# Reading a nanobody interface on a GNAT acetyltransferase

The target is a bacterial acetyltransferase of the GNAT family. Its site includes a helical face, several strands and an acidic loop.

Target sequence: MIKELENFEINEVLDIWLKTNIKAHNFIDKNYWINNYELVKTKYIPNSKTLVYKEHNISKGFVSIMNDSFIGALFVLEDYQGKGIGKSLIDYCKNLYPKLELSVYKENTSAVAFYRKCGFKIEKEMQCEDIPNKEYLMKWIK

Starting nanobody: QVQLQESGGGLVQPGGSLRLSCAASGTEGSLDIAGWYRQAPGKERELVASILSDDTTRYAESVEGRFTISRDNVKNTLYLQMNSLKPEDTAMYYCRDRLFGSWGQGTQVTVSS

Predicted starting complex, target first:
């Protein structure tokens, strides 16, 4: 079941964000994620539309959308990955918005493959503002 | 929603200067991690300069010493001071906000005699 984030769930979502990013991005120093935690908590989450995938009162993943088009975060807890939760969250977003955009680290090849299967296309490769890693900007249009 | 609008581009002779501005409107917290990119015809968009939430600045090697990025948090505006301009600096210049994924529409800089 997918529903909008409630206030009592915010810390749970932030924990998912931190743990999953550290695990998925072993090519990035984990301190990058730890040092950005407060910015995500105080500025990113309050200014986003966040949708949570829940089953039996367990939050298994979430997606956060900015500007009605930009997916700033899509994460599924490790124990629940590979079960279609990520695709369900993306499909829900596709029903809400006529276009979706995102940035994904080039070295995160599994995420790149996932978004391609979801119908996103690579628009360009870009340097990041804050770390030396490169990203793909990917788009989907209904 | 975060909206970005660039200004300050134009035609300038080699060795000249321009100052680009990027005004952000909409949501608090915009431009906390931000940058200027440029794209010449037929080339990939490249990062020129960035400024981080702690005011750390970074520059592409090709512009270091000539360009200066700055931010006015009261006006919610990002700046790029471009000095000693060269023909190879000719490009469309874009402002980007990393957290919101927002881009401006761009402002053209043309360096020619």
């Amino acid at each position: 079941m997918i529903k909008e984030l409630e206030n009592f769930e915010i810390n749970e979502v932030l924990d998912i964000w931190l743990k999953t990013n550290i695990k998925a991005h072993n090519f990035i120093d984990k301190n990058y994620w730890i040092n950005n935690y407060e910015l995500v908590k105080t500025k990113y989450i309050p200014n986003s539309k966040t949708l949570v995938y829940k089953e039996h009162n367990i939050s298994k993943g979430f997606v956060s959308i900015m500007n009605d088009s930009f997916i700033g975060a899509l994460f599924v807890l490790e124990d629940y990955q590979g079960k279609g939760i990520g695709k369900s969250l993306i499909d829900y977003c596709k029903n809400l918005y006529p276009k979706l955009e995102l940035s994904v680290y080039k070295e995160n090849t599994s995420a790149v493959a996932f978004y391609r299967k979801c119908g996103f296309k690579i628009e360009k490769e870009m340097q990041c503002e804050d770390i030396p890693n490169k990203e793909y900007l990917m788009k989907w249009i209904k | 929603q975060v909206q970005l609008q660039e200004s300050g581009g134009g035609l300038v002779q080699p060795g000249g200067s321009l100052r680009l501005s990027c005004a952000a409107s909409g949501t608090e917290g915009s431009l906390d991690i931000a940058g200027w990119y440029r794209q010449a015809p037929g080339k990939e968009r490249e990062l020129v300069a960035s400024i981080l939430s702690d005011d750390t600045t970074r520059y592409a090697e090709s512009v270091e010493g000539r360009f200066t990025i700055s931010r006015d948090n009261v006006k919610n505006t990002l700046y790029l001071q471009m000095n000693s301009l060269k023909p190879e600096d000719t490009a469309m210049y874009y402002c980007r906000d990393r957290l919101f994924g927002s881009w401006g529409q761009g402002t053209q800089v043309t360096v020619s005699s």

Numbering runs sequentially along each chain, not by an antibody scheme. All structures and outcomes here are computed predictions for the interface, not measurements.

At the start, the binder's CDR1 lies against target L39, K43 and N47, and its CDR2 meets target E129 and D130. CDR3 reaches both regions. Each mutant is compared with the current lead, the best design so far.

## E28V, S53P and R98K

Introduce these swaps and what you get is a predicted improvement in binding. In CDR3, K98 keeps the arginine's salt bridge to target D130, gives up those to E129 and E135, and adds a hydrogen bond to target Y32. V28 in CDR1 packs against target N47, while P53 in CDR2 grazes target L39. No single swap can take the credit, and all three carry forward.

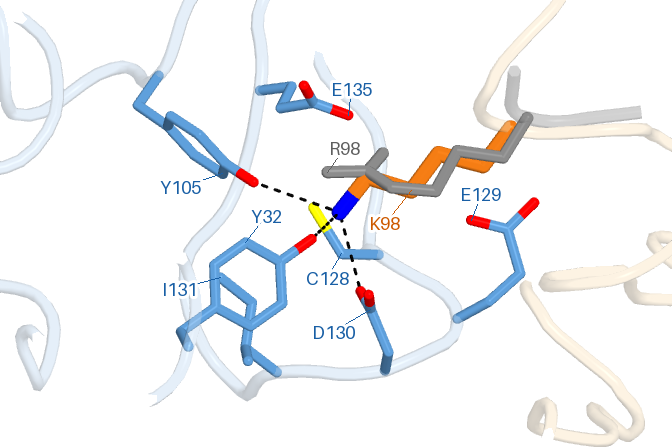
R98K beside target Y32, Y105, E129, D130 and E135, with the old side chain gray, the new one orange and target residues blue. Dashes in these pictures mark polar contacts in a single prediction; some don't hold up in repeat predictions, and the text doesn't count them.

## S50G and L52M

When these CDR2 swaps enter the current lead, predicted binding is improved. Glycine gives up serine's hydrogen bond to the backbone of target E129, while methionine rests on D130 as leucine did. Binder R58 shifts its backbone hydrogen bond from target D130 to I131. Extra room may let the loop settle differently. This mutant becomes the current lead.

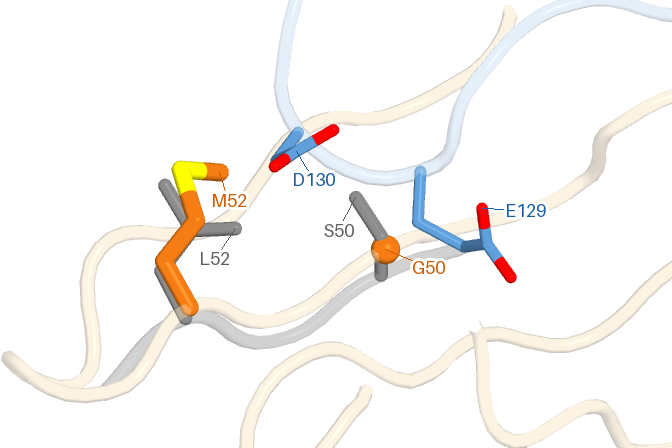
L52M and S50G with target E129 and D130.

## T27I, G35D and F100L

With these swaps, the modelled complex seems far more loosely bound, and no reliable pose emerges. Binder F100 had covered target Y44, N47 and M66, which a smaller leucine may do less well. G35D also puts an acid near target E129. Either could contribute, as could T27I at the edge of the site.

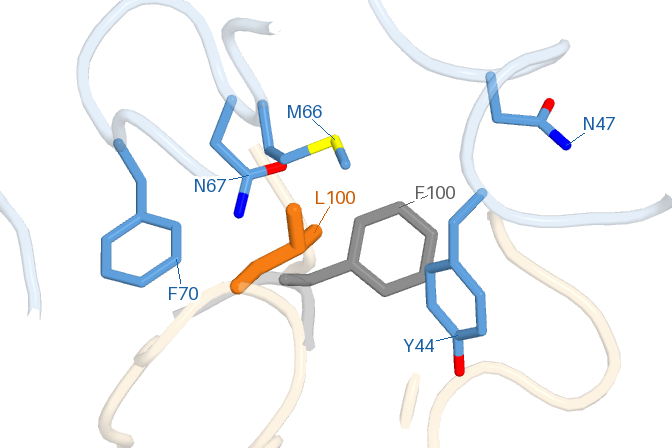
F100L laid onto the earlier pose, with target Y44, N47, M66, N67 and F70.

## G29E, K98M and G101W

One would expect this mutant to bind much more weakly than the current lead, and its placement is uncertain. Methionine cannot supply binder K98's salt bridge or its hydrogen bonds to target Y32 and Y105. Tryptophan may crowd target F70, and G29E alters a CDR1 residue bonded to target K43. Their effects cannot be separated.

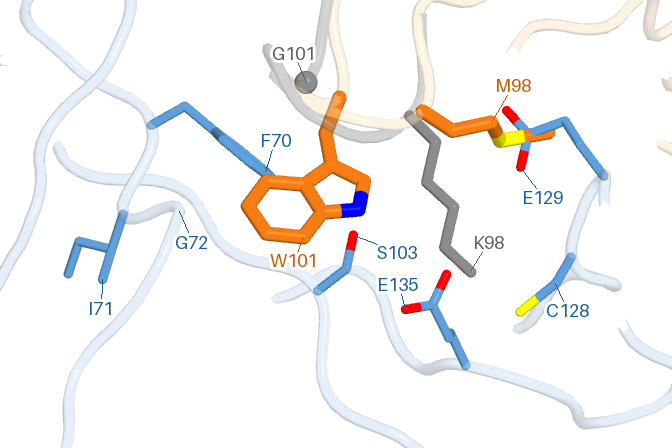
K98M and G101W laid onto the earlier pose, with target F70, S103, E129 and E135.

## L99F

When you put L99F into CDR3, predicted affinity holds. The ring stays against target Y44 and trades L39 for N36, while backbone hydrogen bonds from binder G29 and F100 disappear. This helical face apparently accepts either hydrophobic side chain, and the current lead keeps leucine.

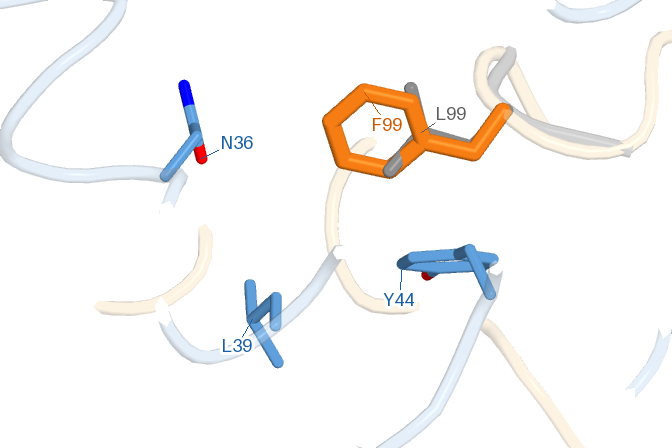
L99F with target N36, L39 and Y44.

## G29Y

With G29Y, predicted binding comes out about equal to the current lead. The backbone hydrogen bond to target K43 goes, and tyrosine finds no lasting partner, although binder W103 picks up target L137. That bond seems dispensable, but the swap is not kept.

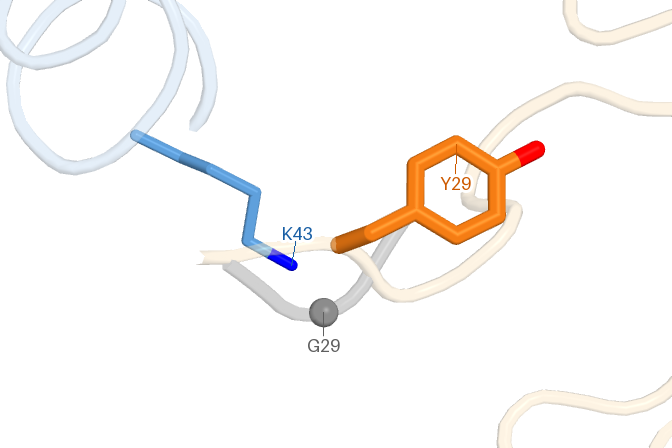
G29Y with target K43.

## D32L, G35N and F100P

Introduce these swaps and what you get is a steep decline in predicted binding. Binder L32 still lies against the helix but loses the salt bridge to target K43 and the hydrogen bond to Y44. Proline, lacking a backbone NH, loses F100's hydrogen bond to target N67 and most of its packing. New contact between binder N35 and target E129 does not appear to compensate.

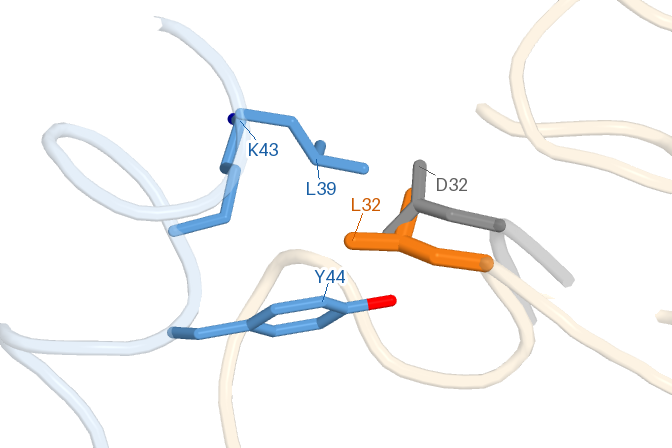
D32L with target L39, K43 and Y44.

## D32E and K98E

When this pair enters the current lead, predicted binding is greatly weakened, with no dependable pose. D32E keeps its charge, whereas K98E turns target D130's salt-bridge partner into another acid. Repulsion is a plausible cause, though the longer side chain at binder position 32 may also matter.

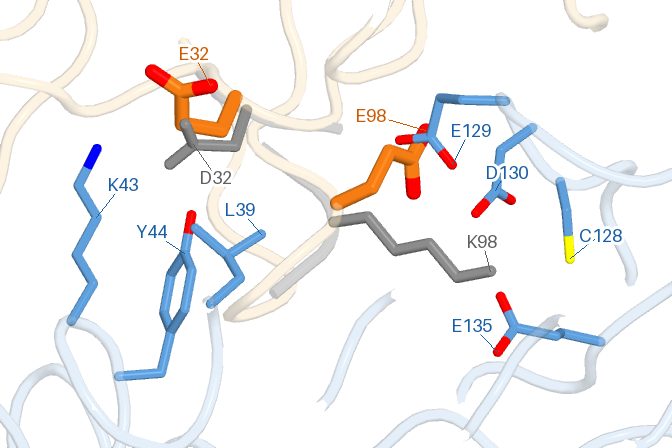
K98E and D32E laid onto the earlier pose, with target K43, Y44, E129, D130 and E135.

## M52R

With M52R, the modelled complex seems more tightly bound. Arginine keeps methionine's packing on target D130 and adds a hydrogen bond to its backbone. Binder R58 also gains hydrogen bonds to target Q127 and the E129 backbone. A long, positive hydrogen-bond donor plausibly suits this acidic loop, even without a salt bridge. This mutant is now the current lead.

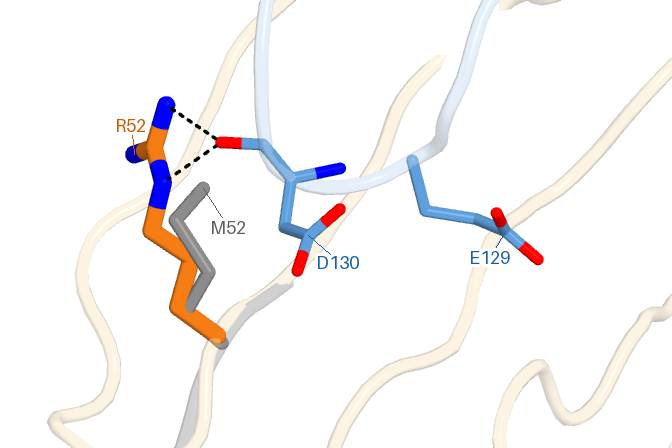
M52R with target E129 and D130.

## V28I, G29D and D32N

One would expect this CDR1 mutant to bind about as tightly as the current lead. Binder N32 keeps target L39 but loses the K43 salt bridge, while D29 now packs against K43. I28, like valine, only brushes target N47. The bridge thus seems dispensable, at least in this combination. The current lead stays.

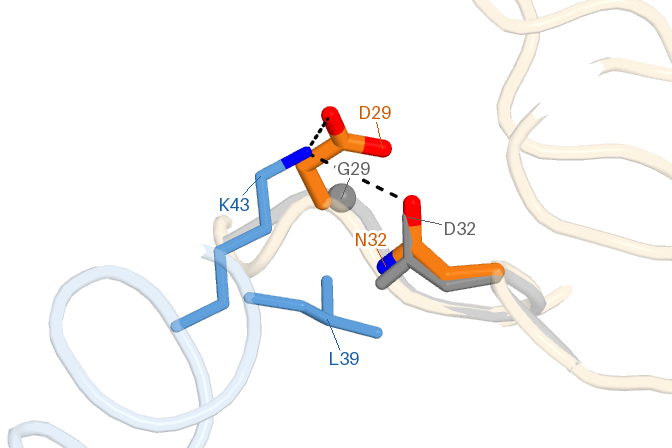
D32N and G29D with target L39 and K43.

## G50K

When you put G50K into CDR2, predicted affinity falls sharply and no convincing pose remains. Glycine sat just beside target E129, so a positive charge might look attractive. The likely problem is that lysine has no room.

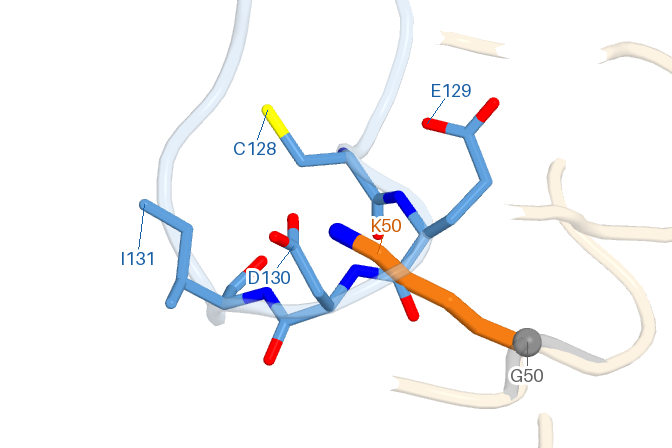
G50K laid onto the earlier pose, with target C128, E129, D130 and I131.

## R58H and L99E

With these swaps, predicted binding comes out far weaker than for the current lead. Binder R58 had hydrogen-bonded to target Q127 and the backbone of C128, E129 and I131, whereas the shorter histidine hardly reaches E129. L99E meanwhile trades target L39 for Y44, bringing charge to a hydrophobic contact. Both changes may cost something.

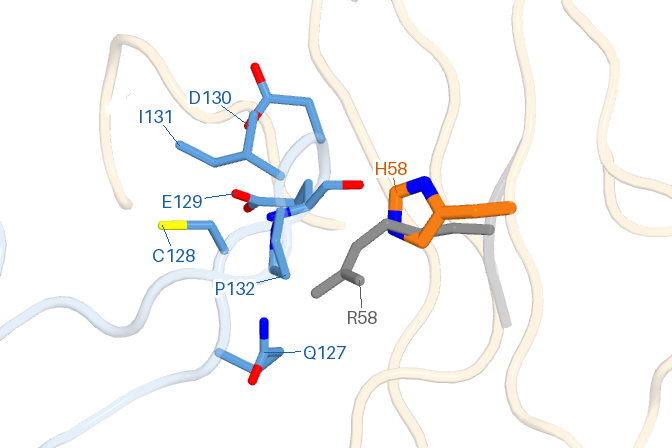
R58H with the target stretch from Q127 to P132.

## G50E, L99M and F100L

Introduce these swaps and what you get is a large predicted decline in binding, without a trustworthy pose. G50E brings bulk and like charge toward target E129. The CDR3 swaps stay hydrophobic but reshape side chains that met target L39, N47 and M66. Crowding at binder position 50 would fit the G50K result, though it is not isolated here.

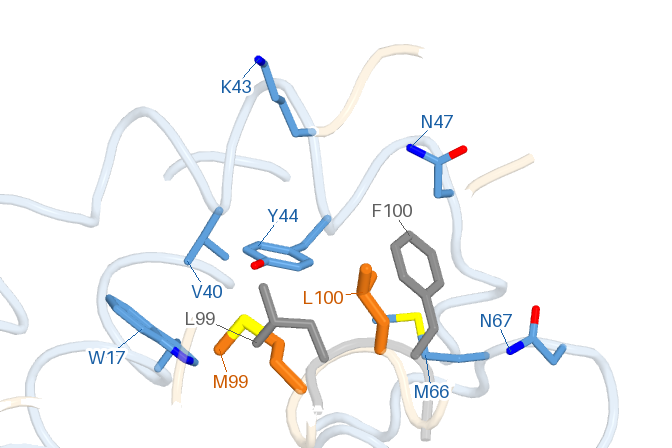
F100L and L99M with target K43, Y44, N47, M66 and N67.

## A34V and R96E

When this pair enters the current lead, predicted binding is severely weakened. In CDR3, R96 had formed salt bridges with target E129 and E135, hydrogen-bonded to S103 and packed against M126. Glutamate loses these and sits close to E129's like charge. Binder V34, like alanine, scarcely meets the target, so charge reversal is the likelier cause.

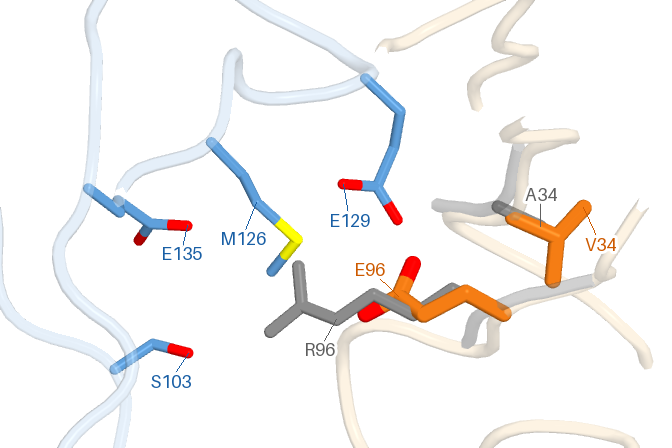
R96E and A34V with target S103, M126, E129 and E135.

## V28I, G50S and R52L

With these swaps, the modelled complex seems much more loosely bound. CDR2 regains its starting serine and leucine. S50 recovers its hydrogen bond to the target E129 backbone, but L52 cannot make arginine's bond to D130, and binder R58 loses its bonds to target Q127, C128 and E129. V28I appeared earlier in a neutral mutant, which points toward the CDR2 pair.

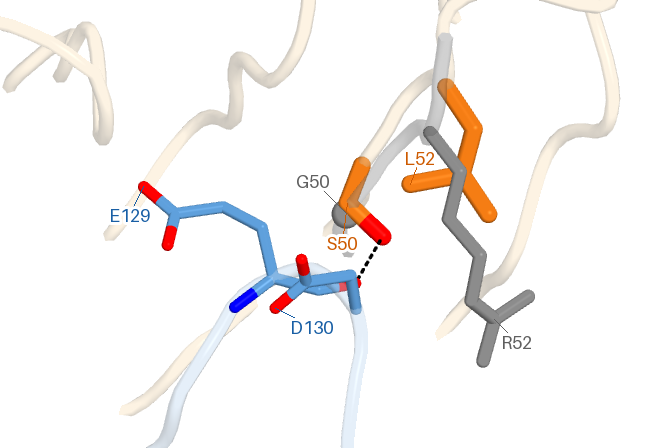
R52L and G50S with target E129 and D130.

## R96Y and F100M

One would expect this CDR3 mutant to bind about as tightly as the current lead. Y96 gives up the salt bridges but packs against target M126 and E129. M100 keeps target M66 and gains Y44, while losing N47 and the N67 hydrogen bond. Packing may substitute for the lost polar contacts, so binder position 96 need not be positive. Neither swap is kept.

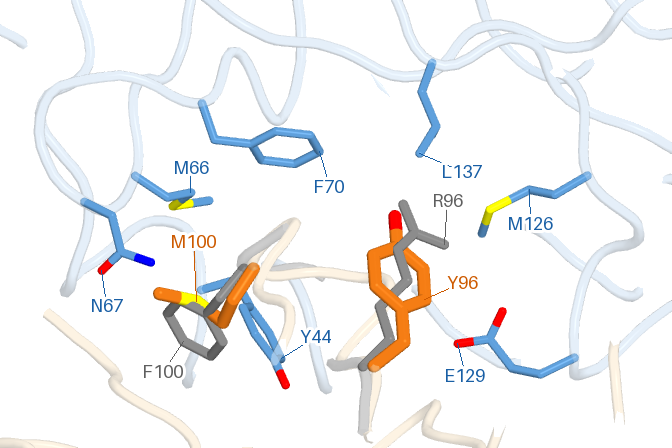
F100M and R96Y with target Y44, M66, N67, M126 and E129.

## The resulting design

The best design differs from the start by E28V, S50G, L52R, S53P and R98K. It is predicted to bind far better, with a confidently modelled interface.

Final nanobody: QVQLQESGGGLVQPGGSLRLSCAASGTVGSLDIAGWYRQAPGKERELVAGIRPDDTTRYAESVEGRFTISRDNVKNTLYLQMNSLKPEDTAMYYCRDKLFGSWGQGTQVTVSS

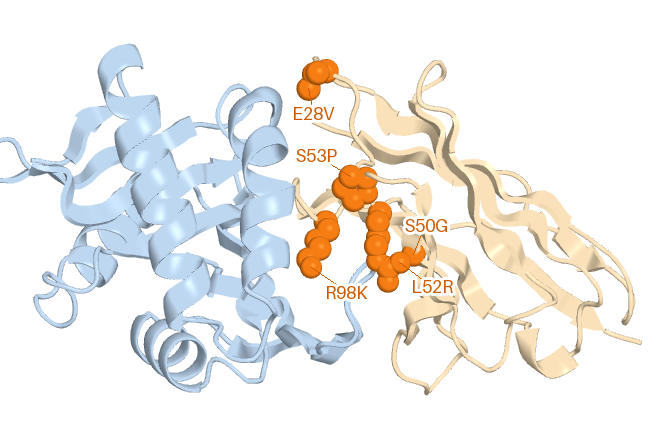
The whole final complex, with the target pale blue, the binder pale orange and side chains changed from the start as orange spheres.

## What this target wants

The predictions favor long, positive hydrogen-bond donors around the target's Q127 to I131 stretch: binder R52, R58 and K98, with glycine at 50 apparently leaving room. Binder position 96 suits arginine, and accepts tyrosine alongside F100M. Framework Y37, L47 and W103 also contact this region or neighboring M126, but remain untested.

Toward target L39, Y44 and M66, the predictions favor hydrophobic side chains: leucine or phenylalanine at binder position 99, and phenylalanine or possibly methionine at 100. Binder positions 28 and 29 appear more forgiving.

The clearest thing to avoid is lysine, and probably other bulk, at binder position 50. The predictions also disfavor acids near target E129 and D130, a shorter residue at binder 58, and leucine or proline at 100, although these warnings all come from combined swaps.